Minibinder variants against ribosomal-protein-alanine N-acetyltransferase

The target is ribosomal-protein-alanine N-acetyltransferase from Pseudomonadota.

Target sequence: MRWPDDHVWFSKTRFDVESMLETERLILRQARRADIPELFEFLGDPVAMQHTHSDRTLRECQRRVMVHEWRRRRDGCAPWVVIRREDRRIIGWGGLYEDPFDPGWDFEVGYYFRPEVWGKGYASELVNAALSCADDQLKLPEVWAMAHPDNGGSRRVLEKAGFEFMRHLHDRNRLLFRRLRPFAVS

Starting binder: GEREIQRVFRRDLRREADRRRFEEVIIEEAMIFAFDGLLILVAVVVLERRDRRGRIRRFFFFVIVFRLEDGSGDYDFHLQELPDRNERRR

Predicted starting complex, target first:
């Protein structure tokens, strides 16, 4: 189908800020435009993002976050802004999503945290919340994840959450994991 | 607002397709939405051209256009090529 001058299909959606998810130590919520500078502090930091892509500019970060928020409307899920309840600081971005920038991998979990909070169990807490959403709300039969081979922390988080190693994706140097929905569903 | 962002999308996408010598533009999906004071258009498009043997080659792109809802500032148009779907594996 071609793009004619006089027809385009569009819909409108308003941002709804009423829903939040809370865990023991975290608040998980939809991103807001005002969050972008704080998110960019680590999403744009090559050290924090050493095993993956880092955003080069504030605008690149904004585009990535906004495209994921667009997909939330279709999928019912997207990365959350991760806020530590104790001090209300943004410490991460992640959760359950289907990657709009690398399509074809189905639903996966992924996450990025400020380096100062690594090793404190926050990633496990986030992953468990994402999997509860996958199991109970979206009823997904399986969830995927990728981890850099040198990222032992992420591999341990995934394994503790019930992910099983599937194979090494050599073309992108990633380990592929899968987690099946448990029997106690419905 | 929405008519203007649609016009920018069509204008800039056609300009980029022409500059890159694509013959056809196909819109697979498009949506306009408001997000926290921004008006955003997102689209998945297919750009086609013929190779030296006359075969149609298809290239998948993500298009993002945004600006402030109040109409201030310029539009930001971004065209990003997506990975080749033929290489997808589980």
């Amino acid at each position: 189908m071609r793009w004619p001058d006089d027809h385009v299909w569009f819909s409108k959606t308003r941002f709804d800020v009423e829903s939040m998810l809370e865990t023991e130590r975290l608040i998980l919520r939809q991103a807001r435009r005002a969050d972008i500078p704080e998110l960019f502090e680590f999403l744009g930091d090559p050290v924090a993002m050493q095993h993956t892509h880092s955003d080069r500019t504030l605008r690149e970060c904004q585009r990535r976050v906004m495209v994921h928020e667009w997909r939330r409307r279709r999928d019912g899920c997207a990365p959350w802004v991760v806020i530590r309840r104790e001090d209300r600081r943004i410490i991460g971005w992640g959760g359950l999503y289907e990657d709009p920038f690398d399509p074809g991998w189905d639903f996966e979990v992924g996450y990025y945290f400020r380096p100062e909070v690594w090793g404190k169990g926050y990633a496990s807490e986030l992953v468990n919340a994402a999997l509860s959403c996958a199991d109970d709300q979206l009823k997904l039969p399986e969830v995927w994840a990728m981890a850099h081979p040198d990222n032992g922390g992420s591999r341990r988080v995934l394994e503790k959450a019930g992910f099983e190693f599937m194979r090494h994706l050599h073309d992108r140097n990633r380990l592929l994991f899968r987690r099946l929905r448990p029997f106690a569903v419905s | 607002g929405e008519r203007e962002i649609q016009r920018v999308f069509r204008r800039d996408l056609r300009r980029e397709a022409d500059r890159r010598r694509f013959e056809e533009v196909i819109i697979e999906e498009a949506m306009i939405f408001a997000f926290d004071g921004l008006l955003i258009l997102v689209a998945v498009v297919v750009l086609e051209r013929r190779d030296r043997r006359g075969r149609i080659r298809r290239f998948f792109f993500f298009v993002i256009v945004f600006r402030l809802e109040d109409g201030s500032g310029d539009y930001d148009f971004h065209l990003q090529e997506l990975p080749d779907r033929n290489e997808r594996r589980r």

All structures and binding effects here are predicted by computation rather than measured in a lab.

Trial 1 is I27->N + D76->E. In the starting binder, I27 rests against target W3, and D76 forms salt bridges with target R59 and R63. The variant's predicted affinity, set against the start, comes out behind. No reliable bound structure emerges, so contacts cannot show which edit matters.

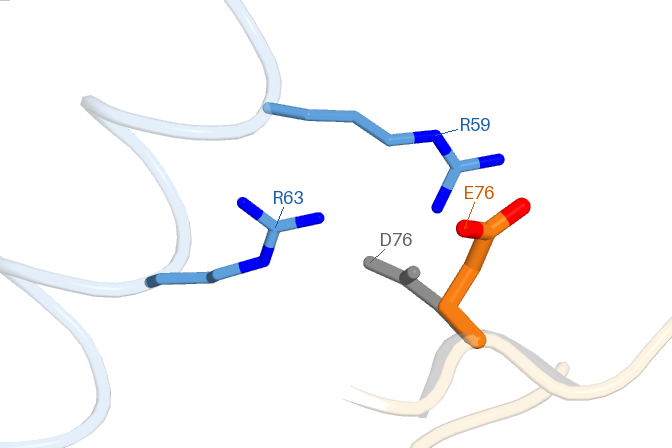
D76->E overlaid on the earlier pose, with the old side chain gray, the new one orange, and target R59 and R63 blue. The close-ups each come from a single predicted structure, whose polar contacts are dashed; the description keeps to bonds found in a majority of the models.

Trial 2 is D18->E + L82->V. D18 has no consistent partner, while loop residue L82 touches target F101. The variant is modelled as a greatly improved binder and becomes the running best. E18 reaches target M1 and V82 keeps F101. Elsewhere, binder V25 and F62 gain target P4 and P100 respectively, and A30 pairs backbones with target S11. Glutamate's extra reach may help, but neither edit is tested alone.

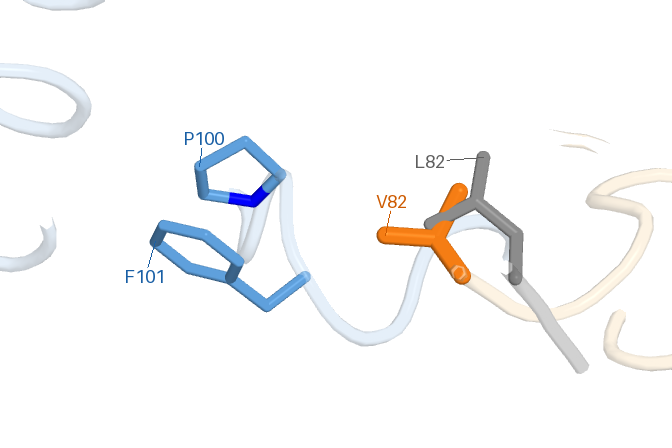
L82->V beside target P100 and F101.

Trial 3 is F9->L + R90->M. F9 has no stable contact in the running best, and R90 lies against target W105. Introducing the pair sharply decreases predicted affinity. The binder cannot be placed with confidence, so lost helix packing or lost terminal charge are only guesses.

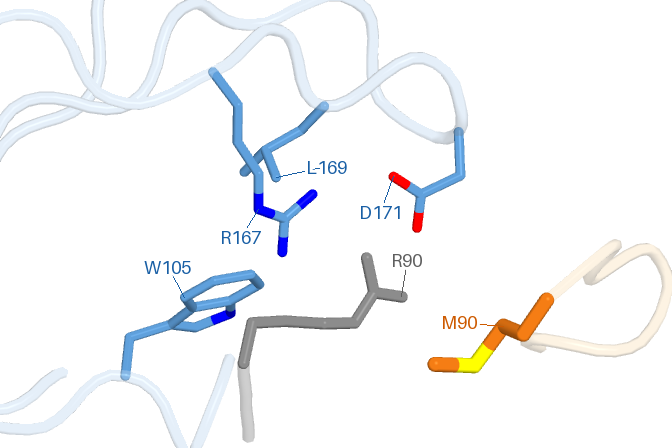
R90->M overlaid on the earlier pose, with target W105, R167, L169 and D171.

Trial 4 is R14->V, at a helix position touching target M1 and W3. Under this edit, predicted affinity goes down. Valine keeps W3 but loses M1, and new contacts elsewhere do not compensate. It may be too short, and it generally suits helices less well than arginine.

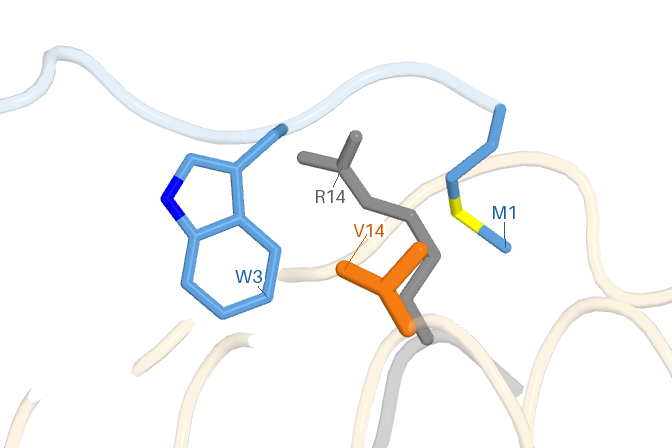
R14->V beside target M1 and W3.

Trial 5 is E2->I + R14->E. E2 has no steady partner, and R14 spans target M1 and W3. Computed affinity comes out behind the running best. E14 keeps both contacts and I2 makes none, but binder Q6 loses target F10 and binder E18 loses target M1. Reversing the charge near E18 may disturb the helix, though E2->I could contribute.

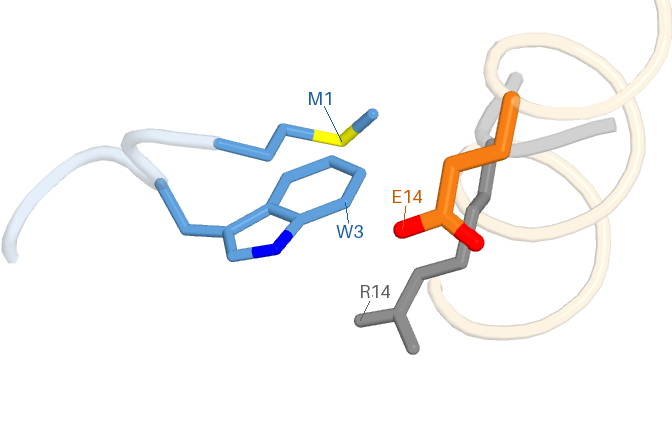
R14->E beside target M1 and W3.

Trial 6 is I27->F, on the first strand, where isoleucine now touches target P4 and W9. The variant is predicted to be a severely compromised binder. Phenylalanine keeps both partners and adds target W3, so the contacts do not explain the drop. The ring may simply fit awkwardly.

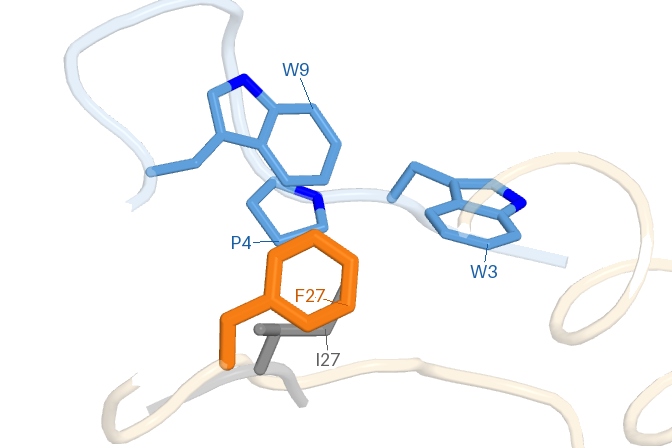
I27->F among target W3, P4 and W9.

Trial 7 is R14->K + Q80->G. R14 contacts target M1 and W3, and Q80 leans on target F101. Introducing both greatly decreases expected affinity. There is no dependable complex to inspect. Glycine could loosen the fourth strand, but the lysine may share the blame.

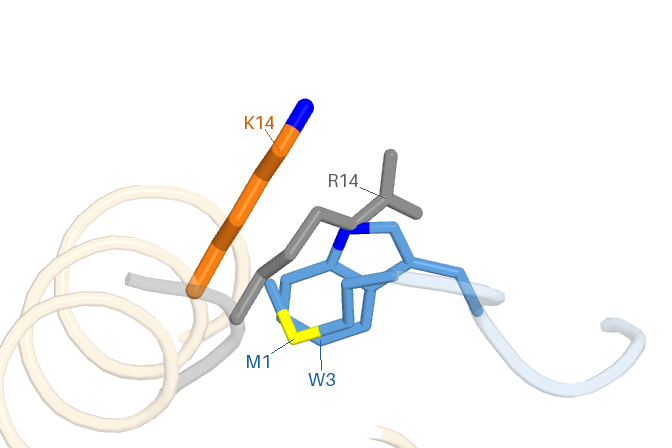
R14->K beside target M1 and W3.

Trial 8 is A30->L + R89->P. A30 sits against target F10 and pairs backbones with target S11, while R89 touches target G104. Under these edits, predicted affinity goes down steeply. The binding mode is left uncertain. Leucine might crowd the paired strands, or proline might distort the binder's tail.

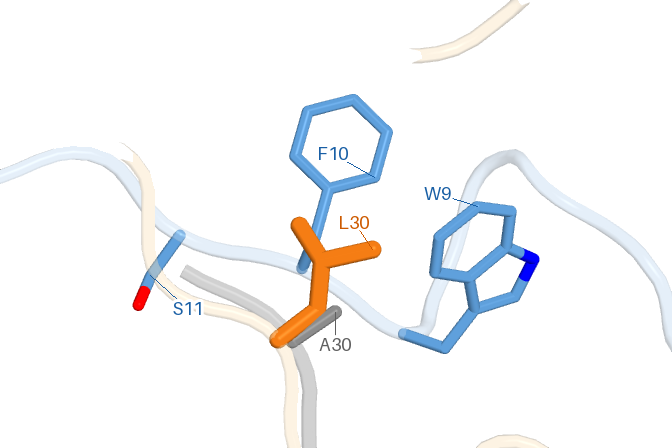
A30->L overlaid on the earlier pose, with target W9, F10 and S11.

Trial 9 is R85->L, at a loop position resting on target P103. Predicted affinity comes out far behind the running best. With no trustworthy bound structure, the cause is unclear, although a branched hydrophobic side chain may suit this loop poorly.

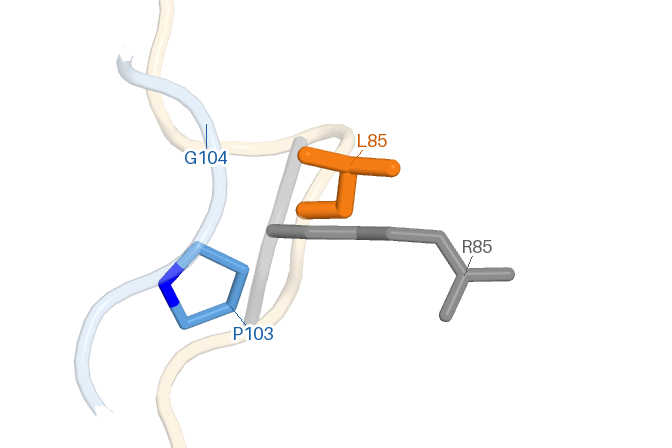
R85->L beside target P103 and G104.

Trial 10 is I40->V + R85->P. I40 contacts target M66, and R85 contacts target P103. The variant is modelled as a much improved binder, and both edits join the running best. Each new residue keeps its partner, binder P83 also reaches P103, and the A30 backbone gains a further hydrogen bond to target S11. Proline plausibly stiffens the loop in a useful shape, but its effect cannot be separated from the valine's.

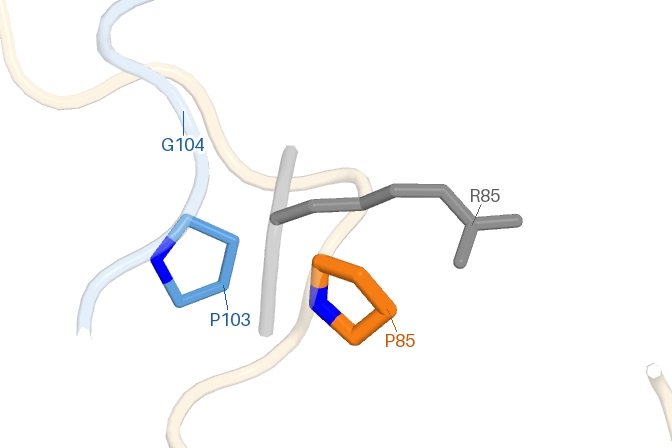
R85->P beside target P103 and G104.

Trial 11 is F66->S + P85->L. Binder F66 lies against target M66, and P85 against target P103. Introducing the pair decreases computed affinity. Serine only grazes M66, while leucine retains P103. Lost aromatic packing, a looser loop, or both could be responsible.

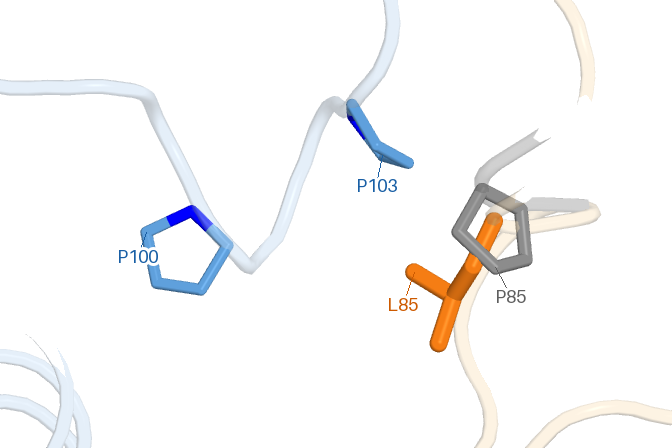
P85->L beside target P100 and P103.

Trial 12 is H78->Y, on the fourth strand against target R63. Under this edit, predicted affinity goes down. Tyrosine still touches R63, while binder V25 loses target M1. The local contacts offer no clear explanation, though the smaller ring may fit better.

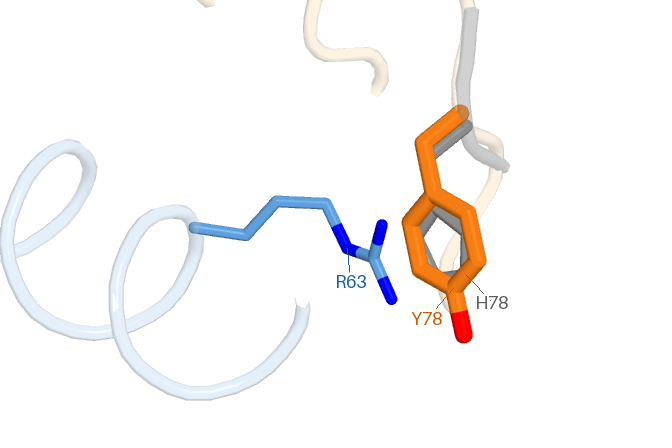
H78->Y beside target R63.

Trial 13 is F35->H + I64->Y. F35 nestles among target A31, R32, R33, M66 and E69, and I64 touches target R63 and V67. Modelled affinity comes out behind the running best. Histidine now lies against target Q30, M66, E69 and R73, hydrogen bonding to R73 and the A31 backbone, while tyrosine keeps the isoleucine's partners. The new bonds may not repay the cost of burying more polar groups.

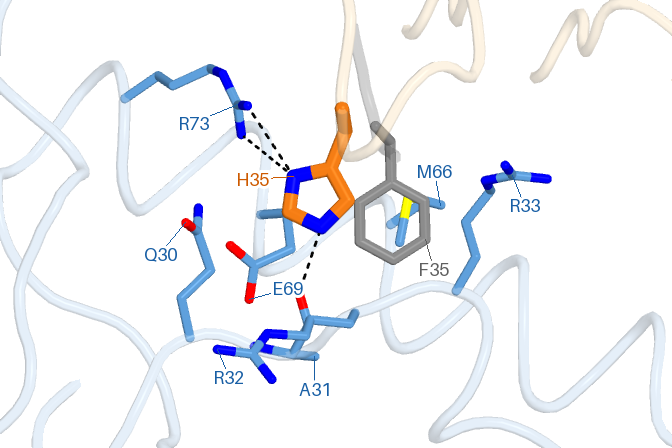
F35->H among target Q30, A31, R32, R33, M66, E69 and R73.

Trial 14 is Q6->M + L13->F, both in the helix, where Q6 touches target F10 and L13 touches target W3. The variant is predicted to be a badly compromised binder. Both contacts persist, but binder E29 shifts its salt bridge from target R74 to R71, and F35 loses target E69. Added bulk may nudge the binder out of place, though these shifts hardly explain so large a loss.

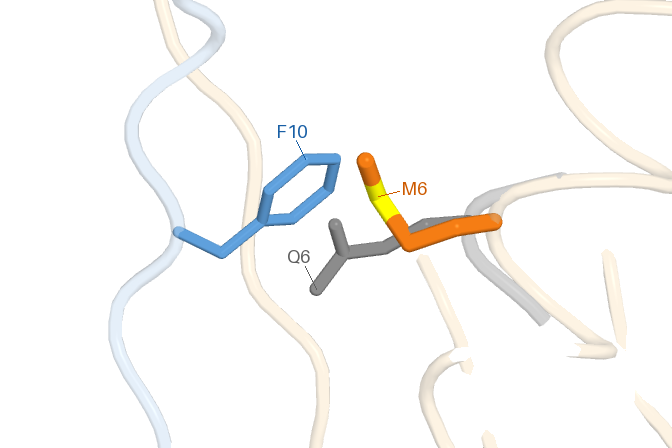
Q6->M beside target F10.

Trial 15 is A30->M. The alanine touches target F10 and bonds through its backbone to target S11. Introducing methionine decreases predicted affinity. It only brushes target W9 and F10, the S11 bonds vanish, and binder Q6 and L41 both lose F10. A large side chain probably pries the chains apart here, which also fits the leucine in trial 8.

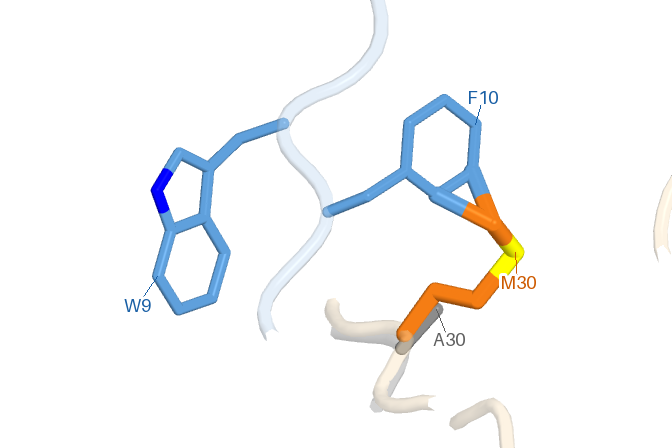
A30->M beside target W9 and F10.

Trial 16 is V44->Q, on the second strand against target W70. Under this edit, predicted affinity goes up, giving a new running best. Glutamine keeps W70 and adds a hydrogen bond to target R74, while neighbouring contacts reshuffle. It probably helps by being long enough to lie along the ring and still offer its amide to the arginine.

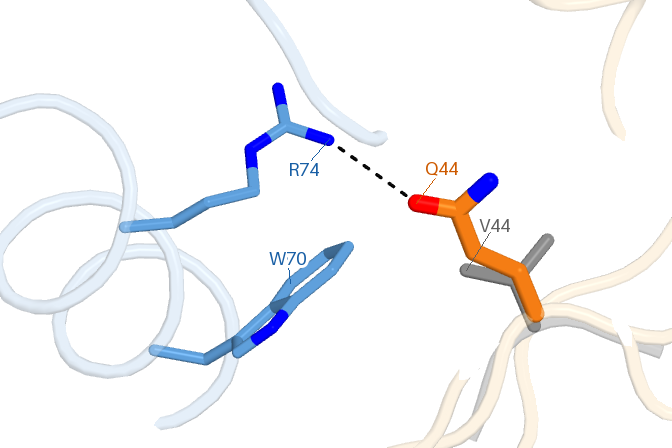
V44->Q beside target W70 and R74.

Trial 17 is F35->V, replacing the ring that contacts target A31, R32, R33, M66 and E69. Predicted affinity comes out about even with the running best, so F35 stays. Valine gives up A31 and R33, but binder L38 and V40 pick up target M66. A smaller hydrophobic residue seems sufficient, perhaps because its neighbours compensate.

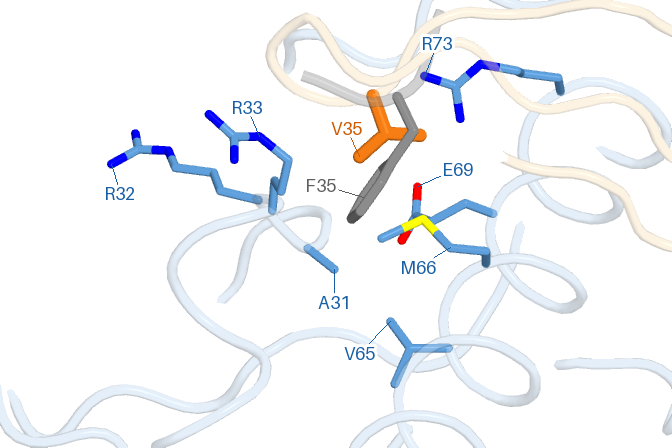
F35->V among target A31, R32, R33, V65, M66, E69 and R73.

Trial 18 is M31->T, where methionine lies against target W70 and R73. The variant is modelled as a binder roughly equivalent to the running best and is not carried forward. Threonine keeps W70, and both it and binder E29 hydrogen bond to target S11. However, A30 loses a bond to S11 and Q44 loses its bond to target R74, so gains and losses may cancel.

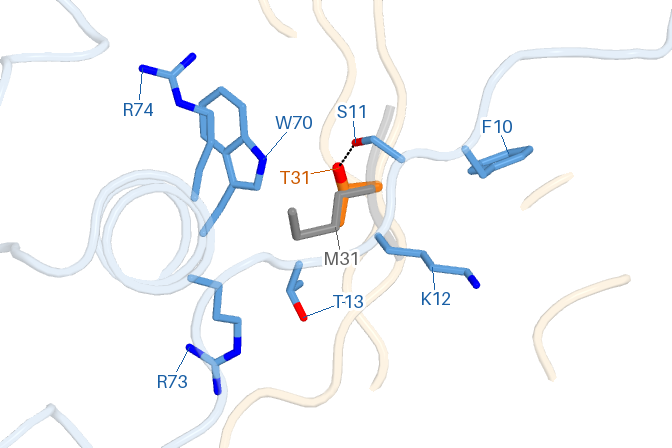
M31->T among target F10, S11, K12, T13, W70, R73 and R74.

The best design overall is the one from trial 16, carrying D18->E + I40->V + V44->Q + L82->V + R85->P. Its predicted binding is far better than the start's, and its interface is modelled with confidence.

Final binder: GEREIQRVFRRDLRREAERRRFEEVIIEEAMIFAFDGLLVLVAQVVLERRDRRGRIRRFFFFVIVFRLEDGSGDYDFHLQEVPDPNERRR

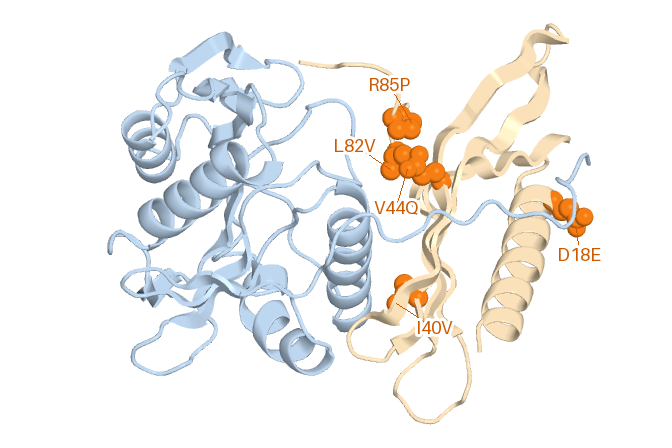
The final complex, with the target pale blue, the binder pale orange, and side chains that differ from the start as orange spheres.

The predictions favor a binder whose first strand pairs backbones with the target's N-terminal segment, using E23 and V25 at target R2 and a small A30 at target S11. Around that pairing, they favor isoleucine at binder position 27 and long helix side chains, R14 and possibly E18, near target W3 and M1.

Along the target helix from R59 to R74, the modelled interface rests on hydrophobic binder residues F33, F35, V42, I64 and F66, with polar partners for the arginines: D76 for target R59 and R63, H78 for R63, and Q44 for R74. Of the retained edits, only Q44 shows a benefit on its own. Valine at 35 and threonine at 31 are tolerated. At the target loop from F101 to D106, the favored design uses compact V82 and P85, followed by R89 and R90, which form salt bridges to acidic target residues.

The predictions argue against bulk at binder positions 27 and 30, valine at 14, tyrosine at 78 and leucine at 85. More tentatively, since those edits come in pairs, they also disfavor polar replacements at 35, 64 and 66 and the removal of the terminal arginines.